The target is a DUF3577 domain-containing protein from Pseudomonadota.

Target sequence, possibly a single domain of the protein: MTATTTQNTDHFNLHVNGVGYLNRVRWVETKSNGRKAQPFLACSISALRGNSEQPDYTYFDLRVSGSEAIQMVEQLMVDVDAQRKVVLSFRIGDIYPHLYMRDIRDDRGNRTNGREPAALIKGRLLLINSISIDGENVY

Starting nanobody, numbered sequentially rather than by an antibody scheme: EVQLVESGGGLVQAGGSLRLSCAASGSISDVRFSGWYRQAPGKQRVVVASISKDEFALYSNSVKGRFTISRDNAKNTVYLQMNSLKPEDTAVYYCWLKGPGGDGYWGQGTQVTVSS

Folding the sequences together gives this model.
Amino acid sequence: MTATTTQNTDHFNLHVNGVGYLNRVRWVETKSNGRKAQPFLACSISALRGNSEQPDYTYFDLRVSGSEAIQMVEQLMVDVDAQRKVVLSFRIGDIYPHLYMRDIRDDRGNRTNGREPAALIKGRLLLINSISIDGENVY
Amino acid sequence: EVQLVESGGGLVQAGGSLRLSCAASGSISDVRFSGWYRQAPGKQRVVVASISKDEFALYSNSVKGRFTISRDNAKNTVYLQMNSLKPEDTAVYYCWLKGPGGDGYWGQGTQVTVSS
Repeated sequence: MTATTTQNTDHFNLHVNGVGYLNRVRWVETKSNGRKAQPFLACSISALRGNSEQPDYTYFDLRVSGSEAIQMVEQLMVDVDAQRKVVLSFRIGDIYPHLYMRDIRDDRGNRTNGREPAALIKGRLLLINSISIDGENVY
Repeated sequence: EVQLVESGGGLVQAGGSLRLSCAASGSISDVRFSGWYRQAPGKQRVVVASISKDEFALYSNSVKGRFTISRDNAKNTVYLQMNSLKPEDTAVYYCWLKGPGGDGYWGQGTQVTVSS
């Protein structure tokens, strides 16, 4: 091959749409077969659910996907690091549960000898429809 | 360590234009993003515009269509072209960028005052 052919490919769309707080924006170093691979941009979103007066949250641990979303999220790192309230309306895709063991902590936050199972929802941040920072719209 | 020096501020009448410059003491070719914030008297510092290494720009809705952010890696400078200025644009304007080691740097600020 020769030439790249253009063709339609089927892709299942498992999407979650909503609004939430952007946190923990960071570049993640990766390795493939012991060699340094291209880093990826990661973030967390605390997605709002339920009653708007006393909302609950669903937490996502995300890889940012696509050139446009990456540039938006990376530029917001300044505001996230400054602990400003960064709110996105978003489309998240390809979610799945990630299970792990975490240390049990006492009332002071210190590790104990115990470990417990925990879960988080992983996925991909695909699209950002709007951005506000401390209530000011910037996208 | 990178030092940033803003220039180009001043007094201008409403409807006028200014171009702010942010000169960096070192190369900005590896800087992934940079931008401009402003702080009006008695208010918190708020975002104006930001730009990525690939020149993807974000703008506050209050300045969209009037302000343009750009970067010139050869001159190690980030610019903010401000057109159709309004009295509410009056503020100290700060440049920022994330340096090669991942540390953030702020300039000292340049005053912009829009009269009438």

All structures and binding outcomes here are computed predictions, and none comes from an assay.

Trial 1 makes the swaps Phe33→Arg, Ser50→Arg, Ile51→Val and Tyr59→Met in the nanobody. Of the two, the starting design and this variant, the starting design is predicted to bind far better, and it remains the incumbent. Its Phe33, in CDR1, rests against the target's helical Glu74, Gln75 and Val78, while Ser50 and the Ile51 backbone, in CDR2, hydrogen-bond to Gln75. The variant cannot be placed reliably. Long, charged arginines may suit this close fit poorly, although no swap is isolated.

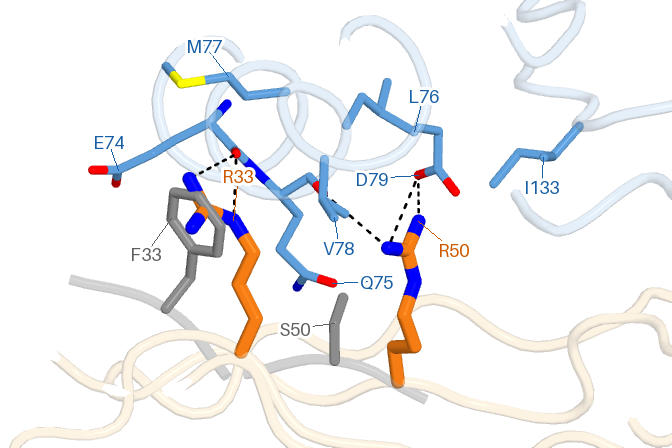
Phe33→Arg and Ser50→Arg near the target's Glu74, Gln75 and Val78, with old side chains gray, new ones orange and target residues blue. The close-ups each come from a single predicted structure, whose polar contacts are dashed; the description keeps to bonds found in a majority of the models.

Trial 2 combines Phe33→Pro, Ser52→Gly, Asp54→Glu and Lys98→Met. In this variant, the predicted hold on the target is much stronger, and it becomes the incumbent. Pro33 keeps the contacts with the target's Glu74 and Gln75 but not Val78. Gly52 gives up serine's hydrogen bond to the target's Gln71, which Glu54, like the aspartate, only grazes. The binder's Arg32 also loses its salt bridge to Glu74. Met98, in CDR3, offers the target's Met77 an uncharged partner, which may help, but the contacts do not explain so large a gain.

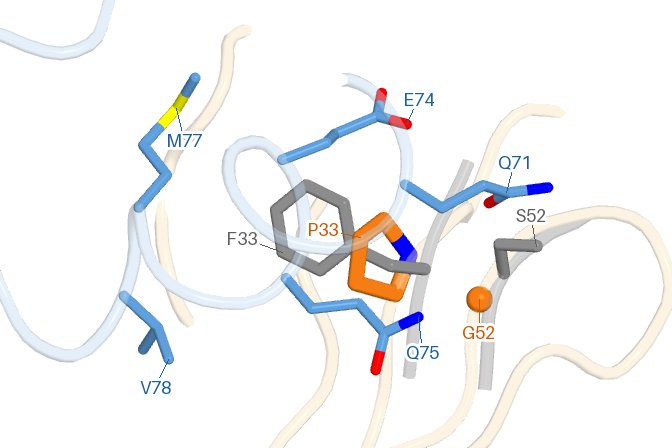
Phe33→Pro and Ser52→Gly beside the target's Gln71, Glu74, Gln75 and Val78.

Trial 3 introduces Glu54→Val and Gly102→Asn. Predicted binding after these swaps is greatly reduced. Val54 settles against the target's Gln71, and Asn102 meets its Met77, where glycine only brushed Asp81. The binder's Phe56 leaves the target's Glu68 and gains Tyr139, while Leu58 gains Val138. The added contacts bring no net benefit, and the cause of the loss is unclear.

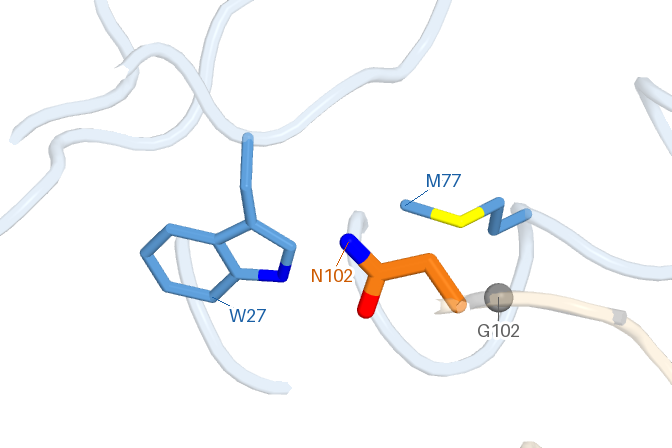
Gly102→Asn with the target's Trp27 and Met77.

Trial 4 alters CDR2 with Ile51→Trp, Gly52→Ala, Ala57→Tyr and Leu58→Met. The variant is expected to lose much of the incumbent's affinity. In the incumbent, Leu58 lies against the target's Gln75 and Tyr139, spanning helix and strand, while the other three positions make little or no contact. No dependable complex emerges for the variant, perhaps because the added bulk distorts the loop.

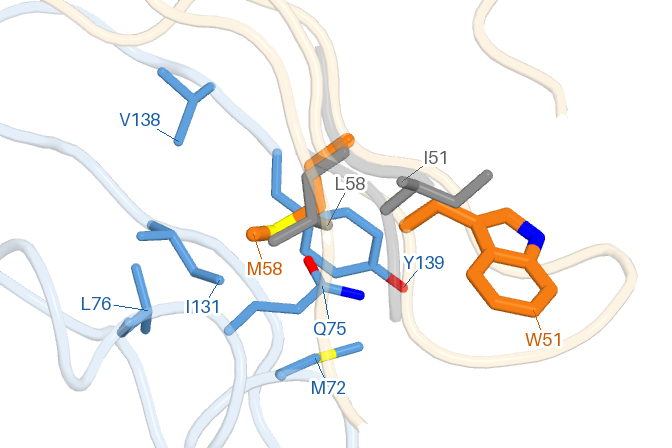
Leu58→Met and Ile51→Trp near the target's Met72, Gln75 and Tyr139.

Trial 5 pairs Phe56→Gln with Tyr59→Pro. After these swaps, the computed affinity is far lower. The incumbent's Phe56 covers the target's Glu68, Gln71 and Met72 and bonds to Gln75 through its backbone, while Tyr59 skims Asn137 and Val138. The variant's position is uncertain. Glutamine would replace a hydrophobic cover with a polar one and proline would constrain the backbone, so either could be responsible.

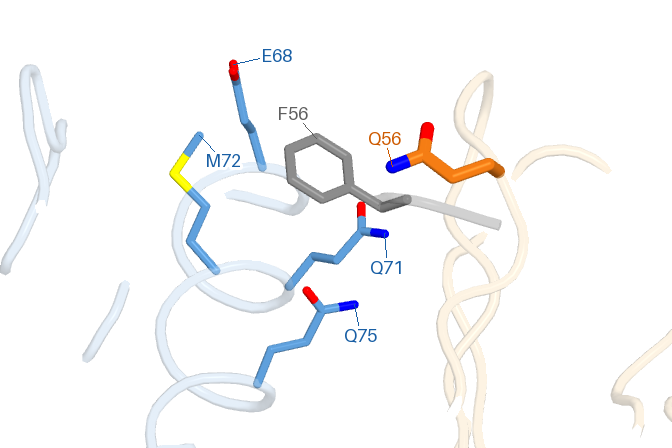
Phe56→Gln beside the target's Glu68, Gln71, Met72 and Gln75.

The swaps in trial 6 are Arg32→Asn, Pro33→Ala, Leu58→Gly and Trp96→Tyr. Their predicted effect is a far looser hold, with no well-defined binding mode. Arg32 has no stable partner in the incumbent, but Pro33 meets the target's Glu74 and Gln75, Leu58 its Gln75 and Tyr139, and Trp96 its Val78. Shrinking all three plausibly removes too much buried surface.

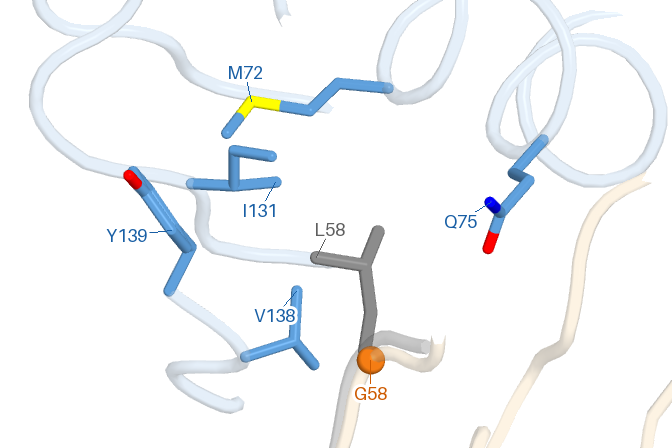
Leu58→Gly near the target's Gln75 and Tyr139, with the variant superposed on the earlier design's pose.

Trial 7 brings together Ser50→Ala, Gly52→Asp, Lys53→Asn and Tyr59→Pro. Between the incumbent and this variant, the prediction favors the incumbent by a wide margin. Alanine lacks the hydroxyl with which Ser50 bonds to the target's Gln75. Aspartate adds charge and bulk close to the target's Gln71, to which the Lys53 backbone bonds. Both are plausible costs, but the variant has no trustworthy placement, and it shares Pro59 with trial 5.

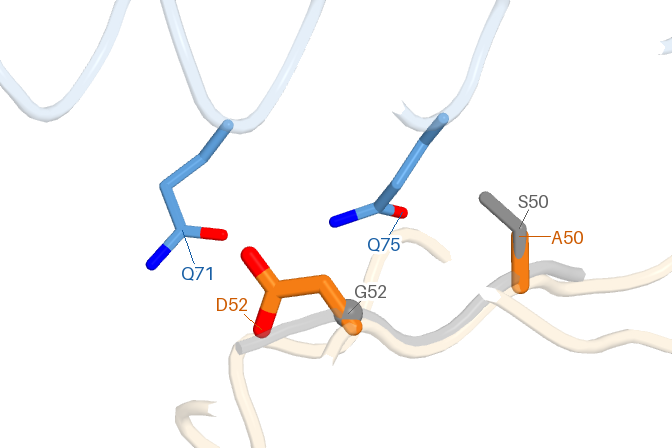
Gly52→Asp and Ser50→Ala beside the target's Gln71 and Gln75, with the variant overlaid on the earlier design's pose.

Trial 8 tests Arg32→Lys and Ser50→Gln. The variant's modelled hold on the target is much weaker. Neither residue at position 32 makes lasting contact. Gln50 hydrogen-bonds to the target's Asp79, abandoning serine's partner, Gln75. In the binder's framework, Tyr37 comes against the target's Arg84, while Arg45 loses its backbone bond to that residue. The longer side chain may shift the binder's seating, suggesting that hydrogen-bond partners here are not interchangeable.

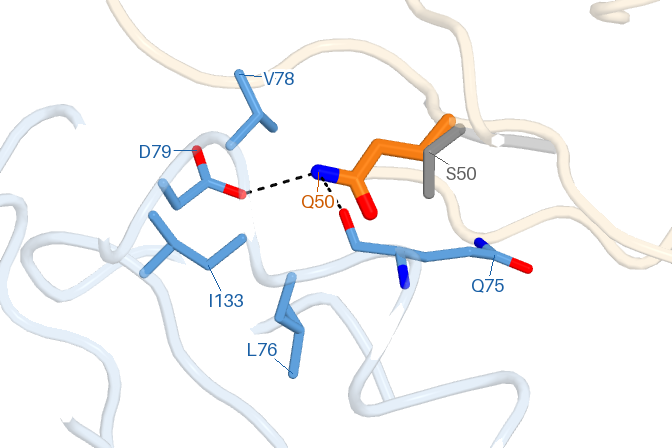
Ser50→Gln with the target's Gln75, Val78 and Asp79.

Trial 9 makes the single swap Leu58→Tyr. Binding after this swap is predicted to fall sharply. Leucine fits against the target's Gln75 and Tyr139, whereas the tyrosine variant finds no convincing docked position. The space between helix and strand seems suited to a compact aliphatic group rather than a longer, rigid ring.

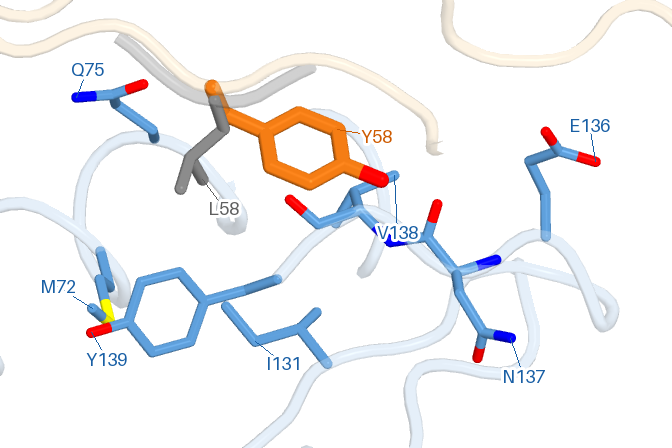
Leu58→Tyr among the target's Met72, Gln75, Ile131 and Tyr139, with the variant set onto the earlier design's pose.

Trial 10 applies Ala57→Tyr, Tyr59→Lys, Met98→Phe and Gly102→Ile. This variant is predicted to lose affinity heavily. Of the residues replaced, only Met98 makes substantial contact, with the target's Met77, and Gly102 just reaches its Asp81. Stiffer, bulkier CDR3 side chains could crowd that helix, but without a reliable model of the complex the CDR2 swaps remain equally suspect.

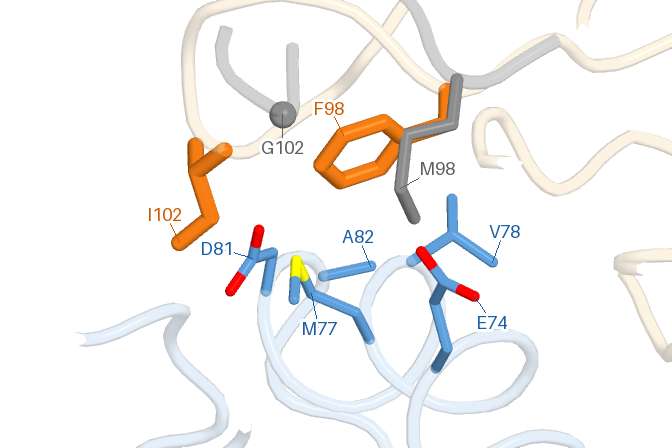
Met98→Phe and Gly102→Ile near the target's Met77, Val78 and Asp81, with the variant superposed on the earlier design's pose.

Trial 11 changes only Trp96→Asp. After the swap, the expected affinity is much lower. Tryptophan covers the target's Val78, whereas aspartate forms a salt bridge with its Arg84 but sits near the like-charged Asp79. The binder's Tyr37 gains a hydrogen bond to Arg84 and Ser50 a backbone bond to Gln75. However, Arg45 loses its bond to Arg84, and Pro33 and Val47 part from the target's Glu74 and Ile133, respectively. The new polar contacts apparently cannot offset the repulsion and lost hydrophobic cover.

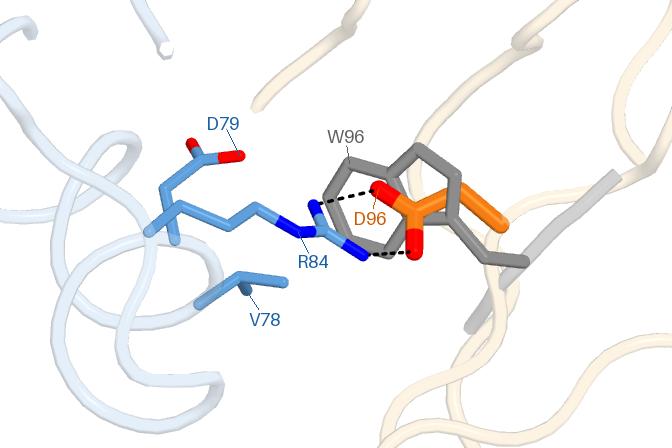
Trp96→Asp beside the target's Val78, Asp79 and Arg84, with the old binder overlaid on the new pose.

The swap in trial 12 is Lys53→Ser. Its computed effect is a tighter hold, and the variant becomes the incumbent. Lysine bonds through its backbone to the target's Gln71, whereas serine bonds to Glu74 through both backbone and hydroxyl. The binder's Glu54 and Phe56 gain backbone bonds to Gln71, and Ile51 regains one to Gln75. Engaging Glu74 appears to seat CDR2 more closely along the helix.

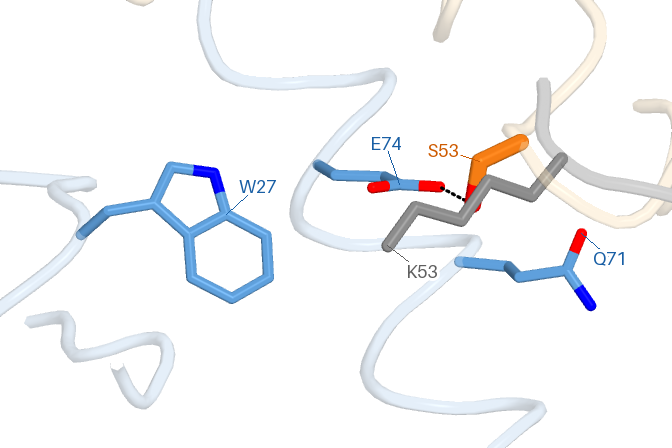
Lys53→Ser with the target's Trp27, Gln71 and Glu74.

Trial 13 makes the swap Phe56→Pro. Of the two designs, the incumbent is predicted to be by far the better binder. Its Phe56 contacts the target's Glu68, Gln71, Met72 and Tyr139, with backbone bonds to Gln71 and Gln75. Proline has less reach and no backbone NH to donate, which may explain why the variant has no settled pose.

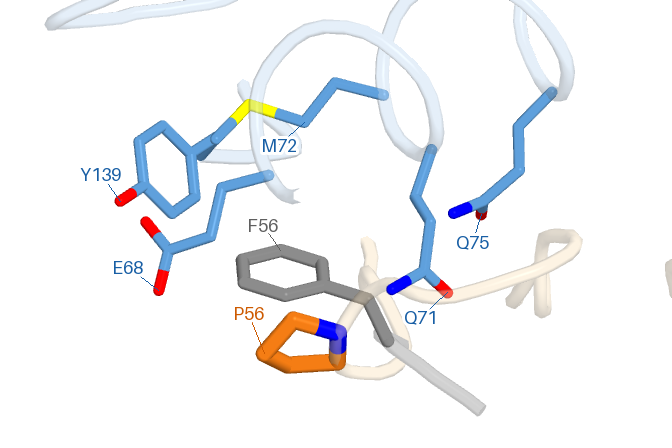
Phe56→Pro near the target's Glu68, Gln71, Met72 and Gln75, with the variant set onto the earlier design's pose.

Trial 14 combines Pro33→Val, Glu54→Lys, Glu55→Gly and Gly99→Thr. In this variant, the predicted hold is far weaker. Val33 trades the target's Glu74 for Val78, and position 99 stays clear of the interface. Lys54 and Gly55 lose the glutamates' backbone bonds to the target's Gln71. The binder's Ser53 lets go of Glu74, and the backbone bond to Gln75 passes from Ile51 to Gly52. The unravelling of this CDR2 network is a likely cause, though it cannot be assigned to one swap.

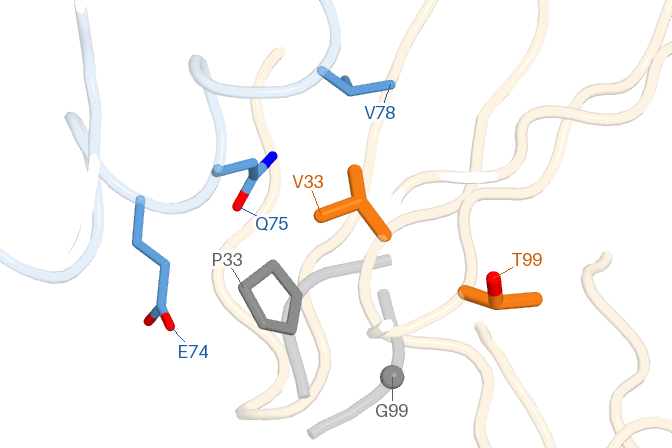
Pro33→Val and Gly99→Thr with the target's Glu74, Gln75 and Val78.

Trial 15 pairs Ser53→Arg with Phe56→Leu. Predicted binding after these swaps is improved, and the variant becomes the incumbent. Arg53 lies along the target's Glu74, replacing serine's hydrogen bonds with a salt bridge. Leu56 gives up the target's Tyr139 but keeps Glu68, Gln71, Met72 and the backbone bonds, while the binder's Met98 gains contact with Glu74. Charge pairing alongside a preserved hydrophobic cover could account for the gain, but neither swap is tested alone.

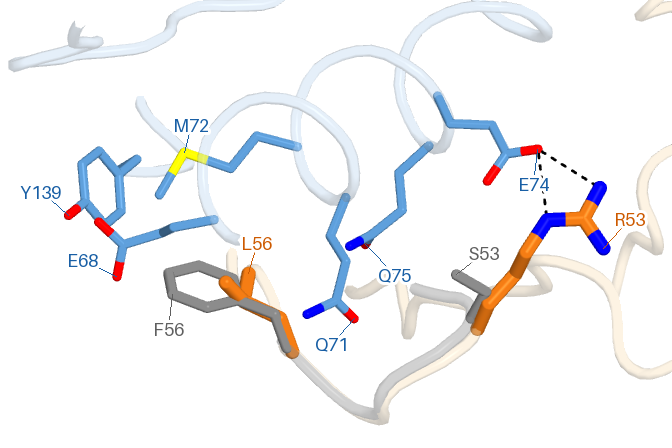
Phe56→Leu and Ser53→Arg beside the target's Glu68, Gln71, Met72 and Glu74.

The best design overall is that of trial 15, with a confidently modelled interface and far stronger predicted binding than the start. It carries Phe33→Pro, Ser52→Gly, Asp54→Glu, Lys98→Met and Phe56→Leu, and Lys53 has become arginine by way of serine.

Its sequence is: EVQLVESGGGLVQAGGSLRLSCAASGSISDVRPSGWYRQAPGKQRVVVASIGREELALYSNSVKGRFTISRDNAKNTVYLQMNSLKPEDTAVYYCWLMGPGGDGYWGQGTQVTVSS

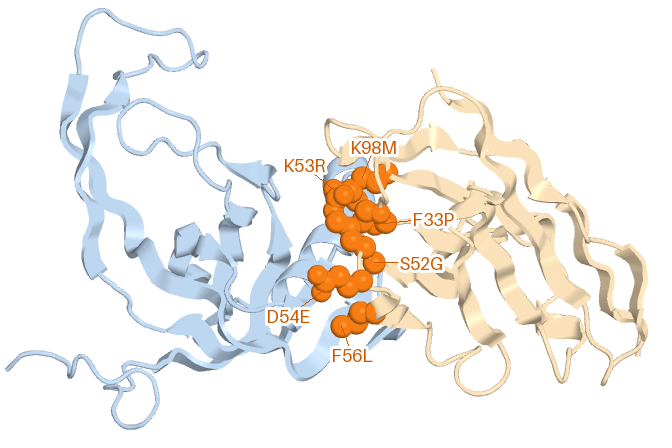
The whole final complex, with the target pale blue, the binder pale orange and side chains that differ from the start as orange spheres.

The predictions favor a binder whose CDR2 follows the target's helix, making backbone hydrogen bonds to Gln71 and Gln75. Binder position 53 does best with a side chain that engages Glu74, as serine and arginine do. Hydrophobic residues carry much of the remainder: leucine or phenylalanine at 56 over the target's Met72, Leu58 between its Gln75 and Tyr139, Trp96 over Val78, and Met98 against Met77. The best design also keeps a compact Pro33, a small Ser50 bonded to Gln75, and Gly52, although their separate contributions are untested. Its Tyr37 and Arg45 hold the target's Asp79 and Arg84, while Val47 and residues 59 to 62 meet the target's strands.

The clearest things to avoid, each predicted to be very costly alone, are proline at 56, tyrosine at 58 and aspartate at 96. Longer side chains at 50, substitutions at 59 and replacements for Glu54 also warrant caution, though they appear only in combinations. An added contact or salt bridge is not enough when it comes at the expense of the hydrophobic cover or the seating of CDR2.